A nanobody against a DUF3795 domain-containing protein

The target was a DUF3795 domain-containing protein from a Dehalococcoidia bacterium, or possibly one domain of it.

Target sequence: MEGEHLAAVCGTYCGSCRIYRARHDIDRKNSERVLQRLSEQLNVPVELVTCEGCLHEGRSSIAFERCEVAQCAASKPGVSRCSDCPDFPCNLIIEHCNCGVPHYSDGLKNICRQQKIGIYEWCQEEYERIRCQFCGVSLDWYAQTCYRCGTKNATRITGFLKDRPPDYTHYRA

Starting nanobody sequence: EVQLVESGGGVVQPGGSLRLSCVASRIDIRFLDMAWYRQTPGNQRDWLATIDDGDGTTYADSVKGRFTVSRDNAKNTVYLQMNSLRPEDTALYYCRDRILFYWGQGTLVTVSS

In silico complex, binder last:
Amino acid sequence: MEGEHLAAVCGTYCGSCRIYRARHDIDRKNSERVLQRLSEQLNVPVELVTCEGCLHEGRSSIAFERCEVAQCAASKPGVSRCSDCPDFPCNLIIEHCNCGVPHYSDGLKNICRQQKIGIYEWCQEEYERIRCQFCGVSLDWYAQTCYRCGTKNATRITGFLKDRPPDYTHYRA
Amino acid sequence: EVQLVESGGGVVQPGGSLRLSCVASRIDIRFLDMAWYRQTPGNQRDWLATIDDGDGTTYADSVKGRFTVSRDNAKNTVYLQMNSLRPEDTALYYCRDRILFYWGQGTLVTVSS
């Protein structure tokens, strides 16, 4: 388990984020390739392609200042995330989760789960869910296969890939 | 600096059509989910439509069947085709990147008889 701060404000598990994984994966060559590709795709200098999550010290999320959900929680005393917020569910978080972006779409369900079992247990569930079933390395939301061993990622989000052929080489050397 | 610039707003009669454009600079929309929103005075911005990096589209129920989001990656531009416009569609229309969360400045659409 990599830390409770990976339970983002909006119900996203940051441990599944490609940016987070690229900075924390043990395969340095794969990480460097992923970061360089993200830098080119997002038109952001590679040294700025970094995110430790919106609840990490230093507010090191790549988009923290522009994310209305993260800013909302930061403005409310005693609220770290939407699962702590007495106004949940509100229009802001409902729209964020229902805006057609696949990796946000489970946010409302996740926040409800966090309220029922707590952040620690929820983060343990998410950590175990995203691990490669063969070799145990953590995989990002969209990885089709494990970058270490090639095993299929049984829990991948497929929405972004509905019109793309599978590309197992994206995550292997 | 990343910029998203909307255009194509204006005044139209009920039942009319408009096409909005959102031109991006210093960011490549090919790799982004792009979305359209609108805002009426005194209210929060409402999500309308999203186009993902594979051209998959989703729509809010209020505009489904009347609005179409599309893009032209060669022009780094996202479009919102709005048909069968109603007075309640009067709003300031924004485009937004849903990965890095940049906003455009908005373009005004007024639907009035």

The site combined helices and loops. There the target offered nonpolar surface at Leu42, Ile62, Ala63 and the stretch from Cys99 to Pro102, along with charges at Arg66, Glu68 and Glu95. Numbering is sequential along each chain and follows no antibody scheme. Every swap was made in the nanobody, and each candidate was compared with the working design, the best one so far. All structures and binding effects described here were computed, not measured in a laboratory.

(1) Asp28→Asn in CDR1 and Phe101→Leu in CDR3 together came out ahead in the prediction. The starting nanobody had no reliable placement on the target, but now Leu101 rested against target Ala63, Arg66 and Cys67, while Asn28 grazed target Gln41. Neither swap was tested alone, so the credit could not be divided. This candidate became the working design.

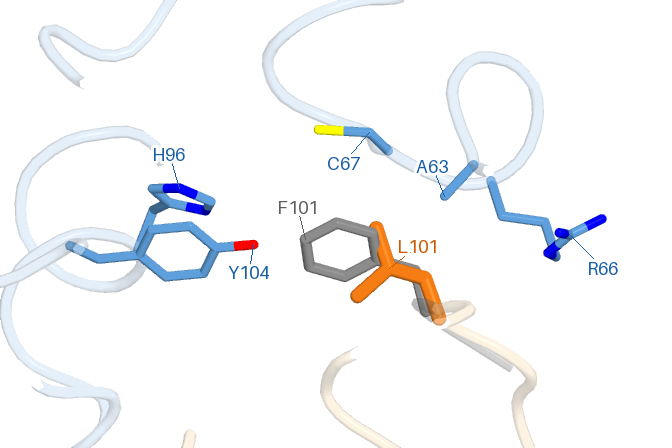
Phe101→Leu, with the old side chain in gray, the new one in orange, and target residues including Ala63, Arg66 and Cys67 in blue. In every panel, a dashed line is a polar contact in that particular model; the text goes by what most predictions agree on, which may be fewer bonds.

(2) Tyr102→Trp in CDR3 was predicted to be severely damaging. Tyrosine had lain against target Arg66, as aromatic rings often do with arginine, whereas the candidate could not be placed reliably. The larger indole may not have fitted, or the hydroxyl may have mattered.

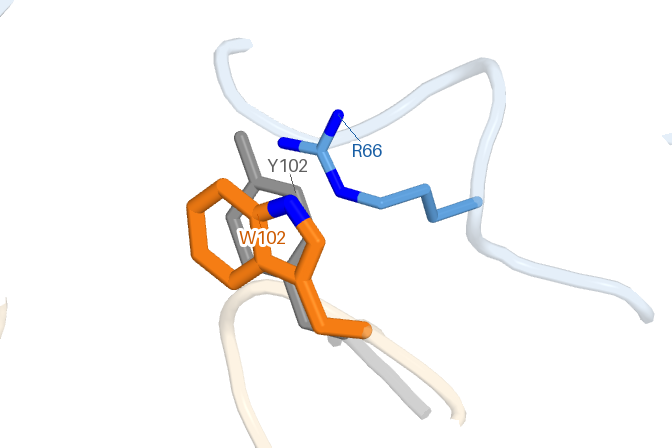
Tyr102→Trp, overlaid on the earlier pose beside target Arg66.

(3) With Ile99→Leu in CDR3, the candidate fell far behind in the prediction. Isoleucine had leaned on target Leu42, and its isomer gave no convincing complex. Since size and hydrophobicity hardly changed, branching close to the backbone may have helped shape the loop.

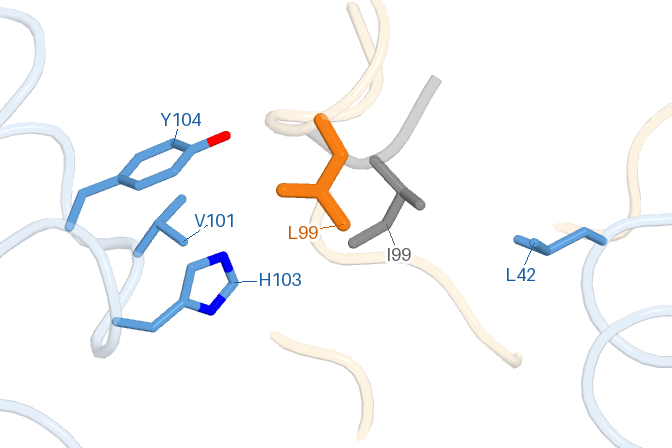
Ile99→Leu, overlaid on the earlier pose near target Leu42, Val101, His103 and Tyr104.

(4) Asn28→Phe in CDR1 came out behind in the prediction. Asparagine had just reached target Gln41, and the ring only brushed target Glu40, Gln41 and Asn43. This polar edge probably offered a large hydrophobic group little burial.

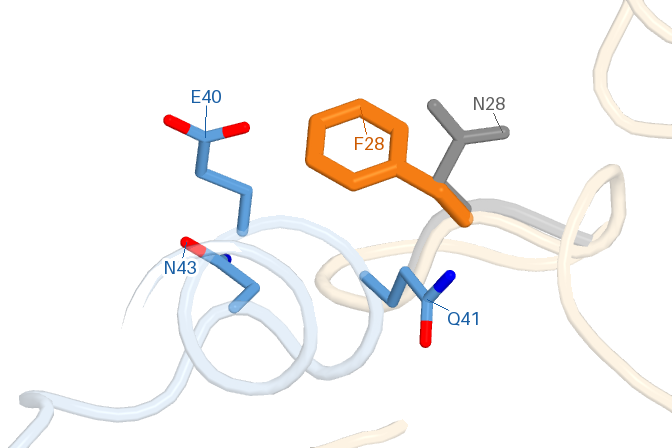
Asn28→Phe beside target Glu40, Gln41 and Asn43.

(5) The CDR2 swap Asp52→Tyr was predicted to be damaging. Aspartate had had no consistent partner, while tyrosine lay against target Gly100 and Pro102 and hydrogen-bonded to the glycine's backbone. Elsewhere, binder Gln44 gained contact with target Asn91, but binder Trp47 lost its packing against target Glu95. The local gain may have come at the expense of the framework's fit.

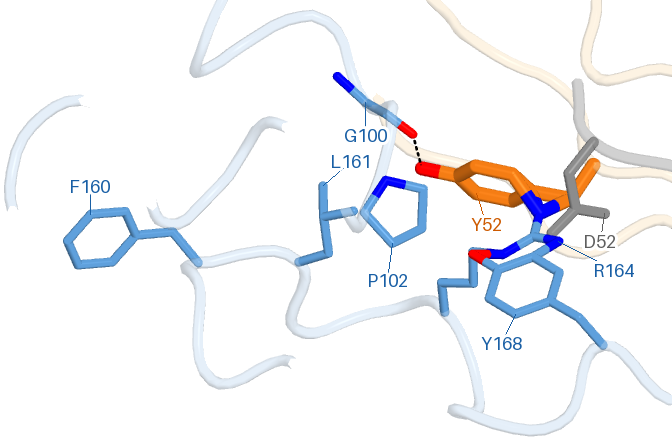
Asp52→Tyr near target Gly100, Pro102 and Arg164.

(6) Leu101→Tyr in CDR3 put the candidate far behind in the prediction. Leucine had fitted against target Ala63, Arg66 and Cys67, but tyrosine left the binding mode uncertain. That surface seemed to suit a compact aliphatic group better than a long ring with a polar tip.

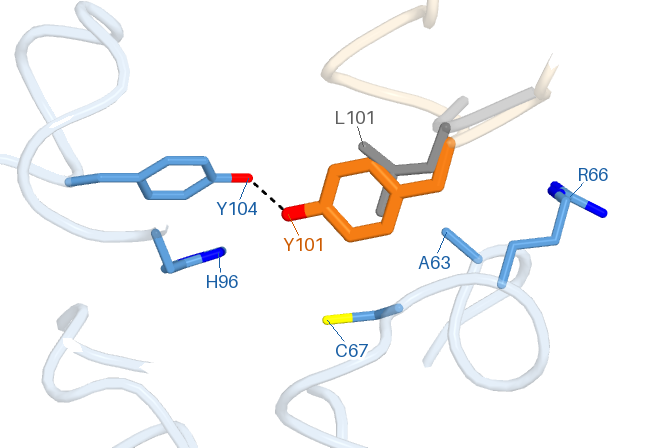
Leu101→Tyr beside target Ala63, Arg66 and Cys67.

(7) Combining Leu101→Phe and Tyr102→Glu in CDR3 was predicted to be highly damaging. Both old side chains had pressed against target Arg66, and without them no dependable complex emerged. Glutamate can pair with arginine, but any such attraction apparently failed to replace the packing. The two effects could not be separated.

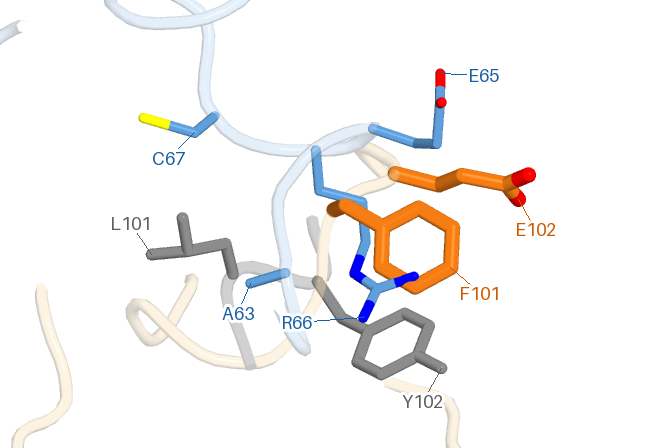
Leu101→Phe and Tyr102→Glu, overlaid on the earlier pose near target Ala63, Glu65, Arg66 and Cys67.

(8) Arg98→Lys in CDR3 was predicted to be advantageous and entered the working design. Both side chains lay against target Val101, but the nanobody shifted. Binder Asn28 gained packing against target Leu42 and hydrogen bonds to the target backbone at Gln41 and Leu42. Meanwhile, binder Arg26 lost its backbone hydrogen bond to target Asn43, and binder Ile99 eased away from target Leu42. Lysine kept the charge with a smaller tip, perhaps allowing better seating overall.

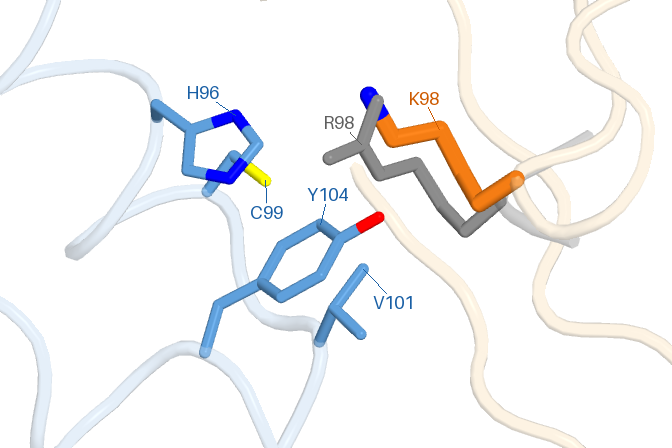
Arg98→Lys among target His96, Cys99, Val101 and Tyr104.

(9) The CDR3 pair Leu100→Phe and Leu101→Ser came out far behind in the prediction. Leu100 had rested on target Ile62 and hydrogen-bonded through its backbone to target Arg66, while Leu101 had covered target Ala63, Arg66 and Cys67. The candidate found no clear placement. Added bulk at one position, lost nonpolar surface at the other, or both could have been responsible.

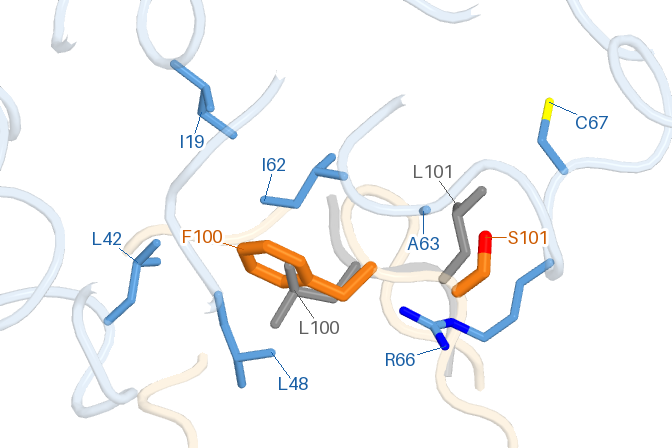
Leu100→Phe and Leu101→Ser, overlaid on the earlier pose near target Ile62, Ala63, Arg66 and Cys67.

(10) For Thr58→Asn in CDR2, the predicted effect was damaging. Both residues sat against target Gly100, so the contacts did not explain the difference. Threonine's methyl group may have made the better neighbor for glycine.

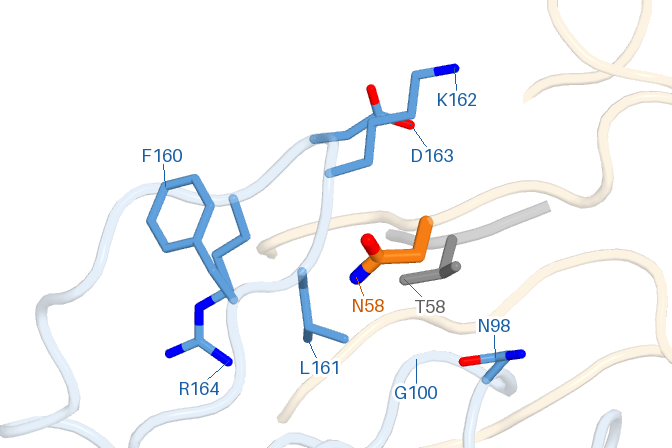
Thr58→Asn near target Asn98, Gly100 and Arg164.

(11) A candidate carrying Tyr102→Lys in CDR3 ended far behind in the prediction. The ring that had lain against target Arg66 was gone, and the docking became uncertain. Like charges may have repelled, but tryptophan had also fared badly, suggesting a more specific need for tyrosine.

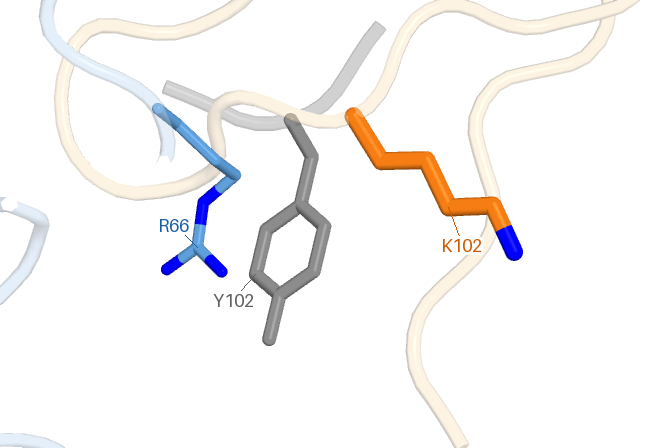
Tyr102→Lys, overlaid on the earlier pose beside target Arg66.

(12) Asp52→Asn in CDR2 with Tyr102→Leu in CDR3 was predicted to be severely damaging. In the working design, Asp52 by now formed a salt bridge with target Arg164, and Tyr102 still met target Arg66. Removing both the charge and the ring left no reliable complex, and either loss might have sufficed.

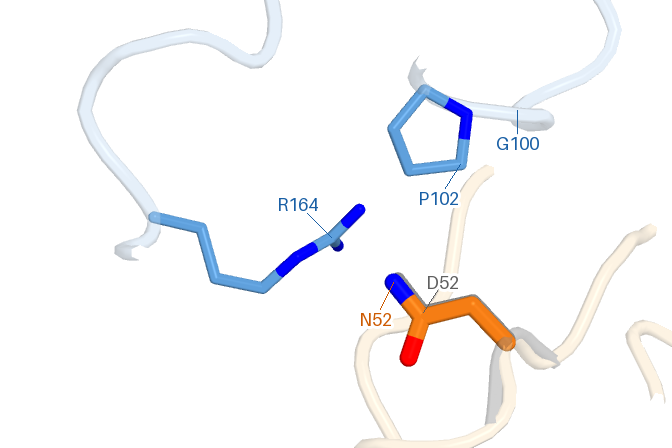
Asp52→Asn, overlaid on the earlier pose near target Gly100, Pro102 and Arg164.

(13) Thr50→Val in CDR2 came out far behind in the prediction. Threonine had hydrogen-bonded to the backbone of target Cys99 and nestled against target Gly100, whereas valine gave no settled placement. Valine has nearly the same shape with a methyl in place of the hydroxyl, so the hydrogen bond was probably important.

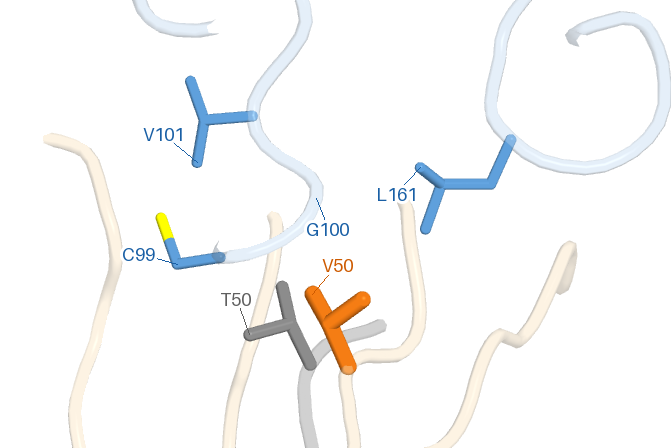
Thr50→Val beside target Cys99, Gly100 and Val101.

(14) Asp33→Phe in CDR1 came out far ahead in the prediction and was carried forward. Aspartate had only skimmed target Val101 and Pro102, while phenylalanine packed against both. Covering this nonpolar patch with a ring, and withdrawing a charge from it, plausibly explained the gain. Binder Arg26 also recovered its backbone hydrogen bond to target Asn43, while binder Asn28 gave up the hydrogen bonds and packing it had gained at target Gln41 and Leu42.

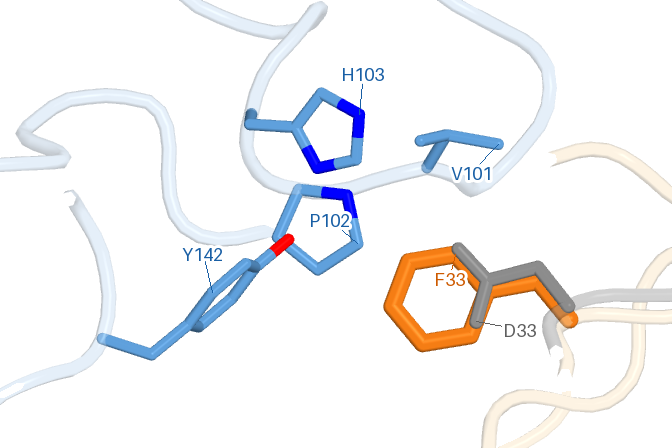
Asp33→Phe near target Val101, Pro102, His103 and Tyr142.

(15) Leu32→Phe in CDR1 was predicted to be tolerated, with essentially no change. Leucine had scarcely reached target Leu42, and phenylalanine made fuller contact with it. The extra packing brought no evident benefit, so the working design kept leucine.

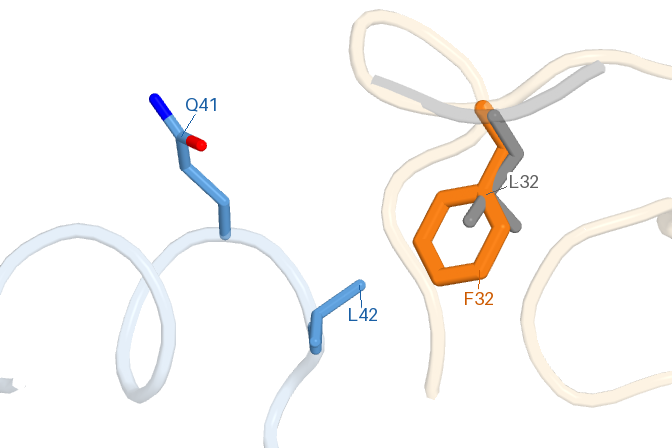
Leu32→Phe beside target Gln41 and Leu42.

(16) Together, Ile99→Tyr and Leu100→Ala in CDR3 were predicted to be highly damaging. Ile99 had lightly touched target Leu42, Ala63 and His103, and Leu100 had engaged target Ile62 and Arg66. The candidate had no well-defined binding mode. Tyrosine may have crowded the loop, or alanine may have been too short to reach target Ile62.

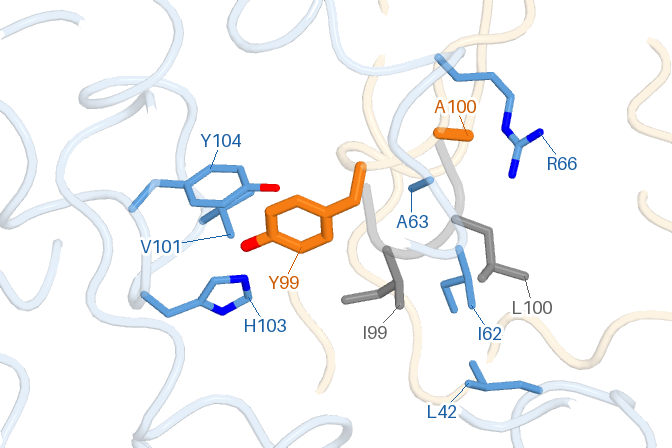
Ile99→Tyr and Leu100→Ala, overlaid on the earlier pose near target Leu42, Ile62, Ala63 and His103.

(17) Asp53→Trp in CDR2 came out about level in the prediction and was not kept. Aspartate had made no lasting contact, whereas tryptophan lay against target Tyr142, His170 and Tyr171 and hydrogen-bonded to the histidine. Binder Thr58 also gained a hydrogen bond to target Arg164. The contacts did not explain why these additions brought no advantage.

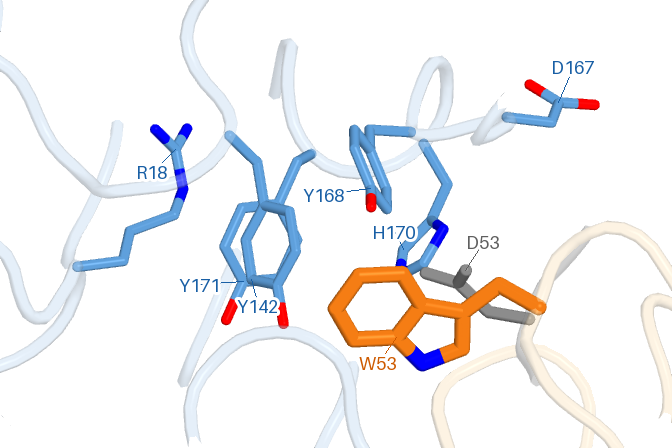
Asp53→Trp near target Tyr142, His170 and Tyr171.

The best design overall was candidate 14, which carried Asp28→Asn, Asp33→Phe, Arg98→Lys and Phe101→Leu. It stood far ahead of the starting nanobody in the prediction, with a confidently modelled interface.

Final sequence: EVQLVESGGGVVQPGGSLRLSCVASRINIRFLFMAWYRQTPGNQRDWLATIDDGDGTTYADSVKGRFTVSRDNAKNTVYLQMNSLRPEDTALYYCRDKILLYWGQGTLVTVSS

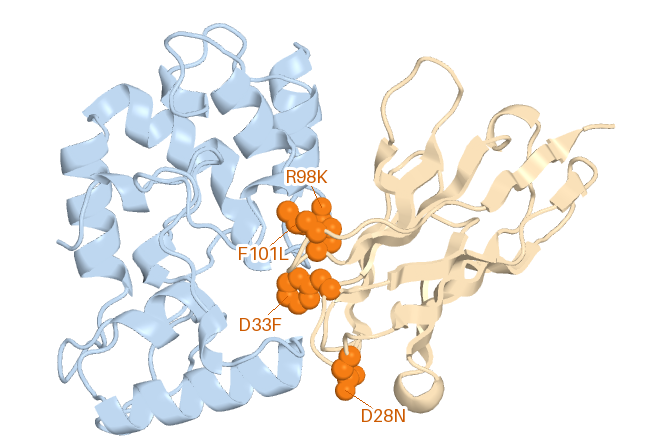
The whole final complex, with the target in pale blue, the nanobody in pale orange and the side chains that differ from the start as orange spheres.

The predictions favored a binder that covered the target's nonpolar patches with closely fitting side chains. Binder Phe33 supplied a ring for target Val101 and Pro102, and lysine was preferred to arginine at binder position 98, against the same valine. Further along CDR3, Leu100 met target Ile62, Leu101 fitted target Ala63, Arg66 and Cys67, and Tyr102 flanked that arginine. Isoleucine was favored at binder position 99, although its final contacts were light.

Among polar residues, the predictions favored threonine at binder positions 50 and 58 beside target Gly100, the former offering a hydroxyl to the backbone of target Cys99. Binder Arg96 formed a salt bridge with target Glu68, binder Trp47 lay against target Glu95 and Cys99, and binder Ile27 and Phe31 met target Leu42 and Gln41, respectively, but these positions were never varied.

The changes to avoid, by these predictions, were reshaping the binder's Ile99 to Tyr102 segment, removing the hydroxyl of its Thr50, and placing a bulky ring at its position 28 or 52. Rings at binder positions 32 and 53 were merely tolerated, so added contact alone did not ensure better predicted binding.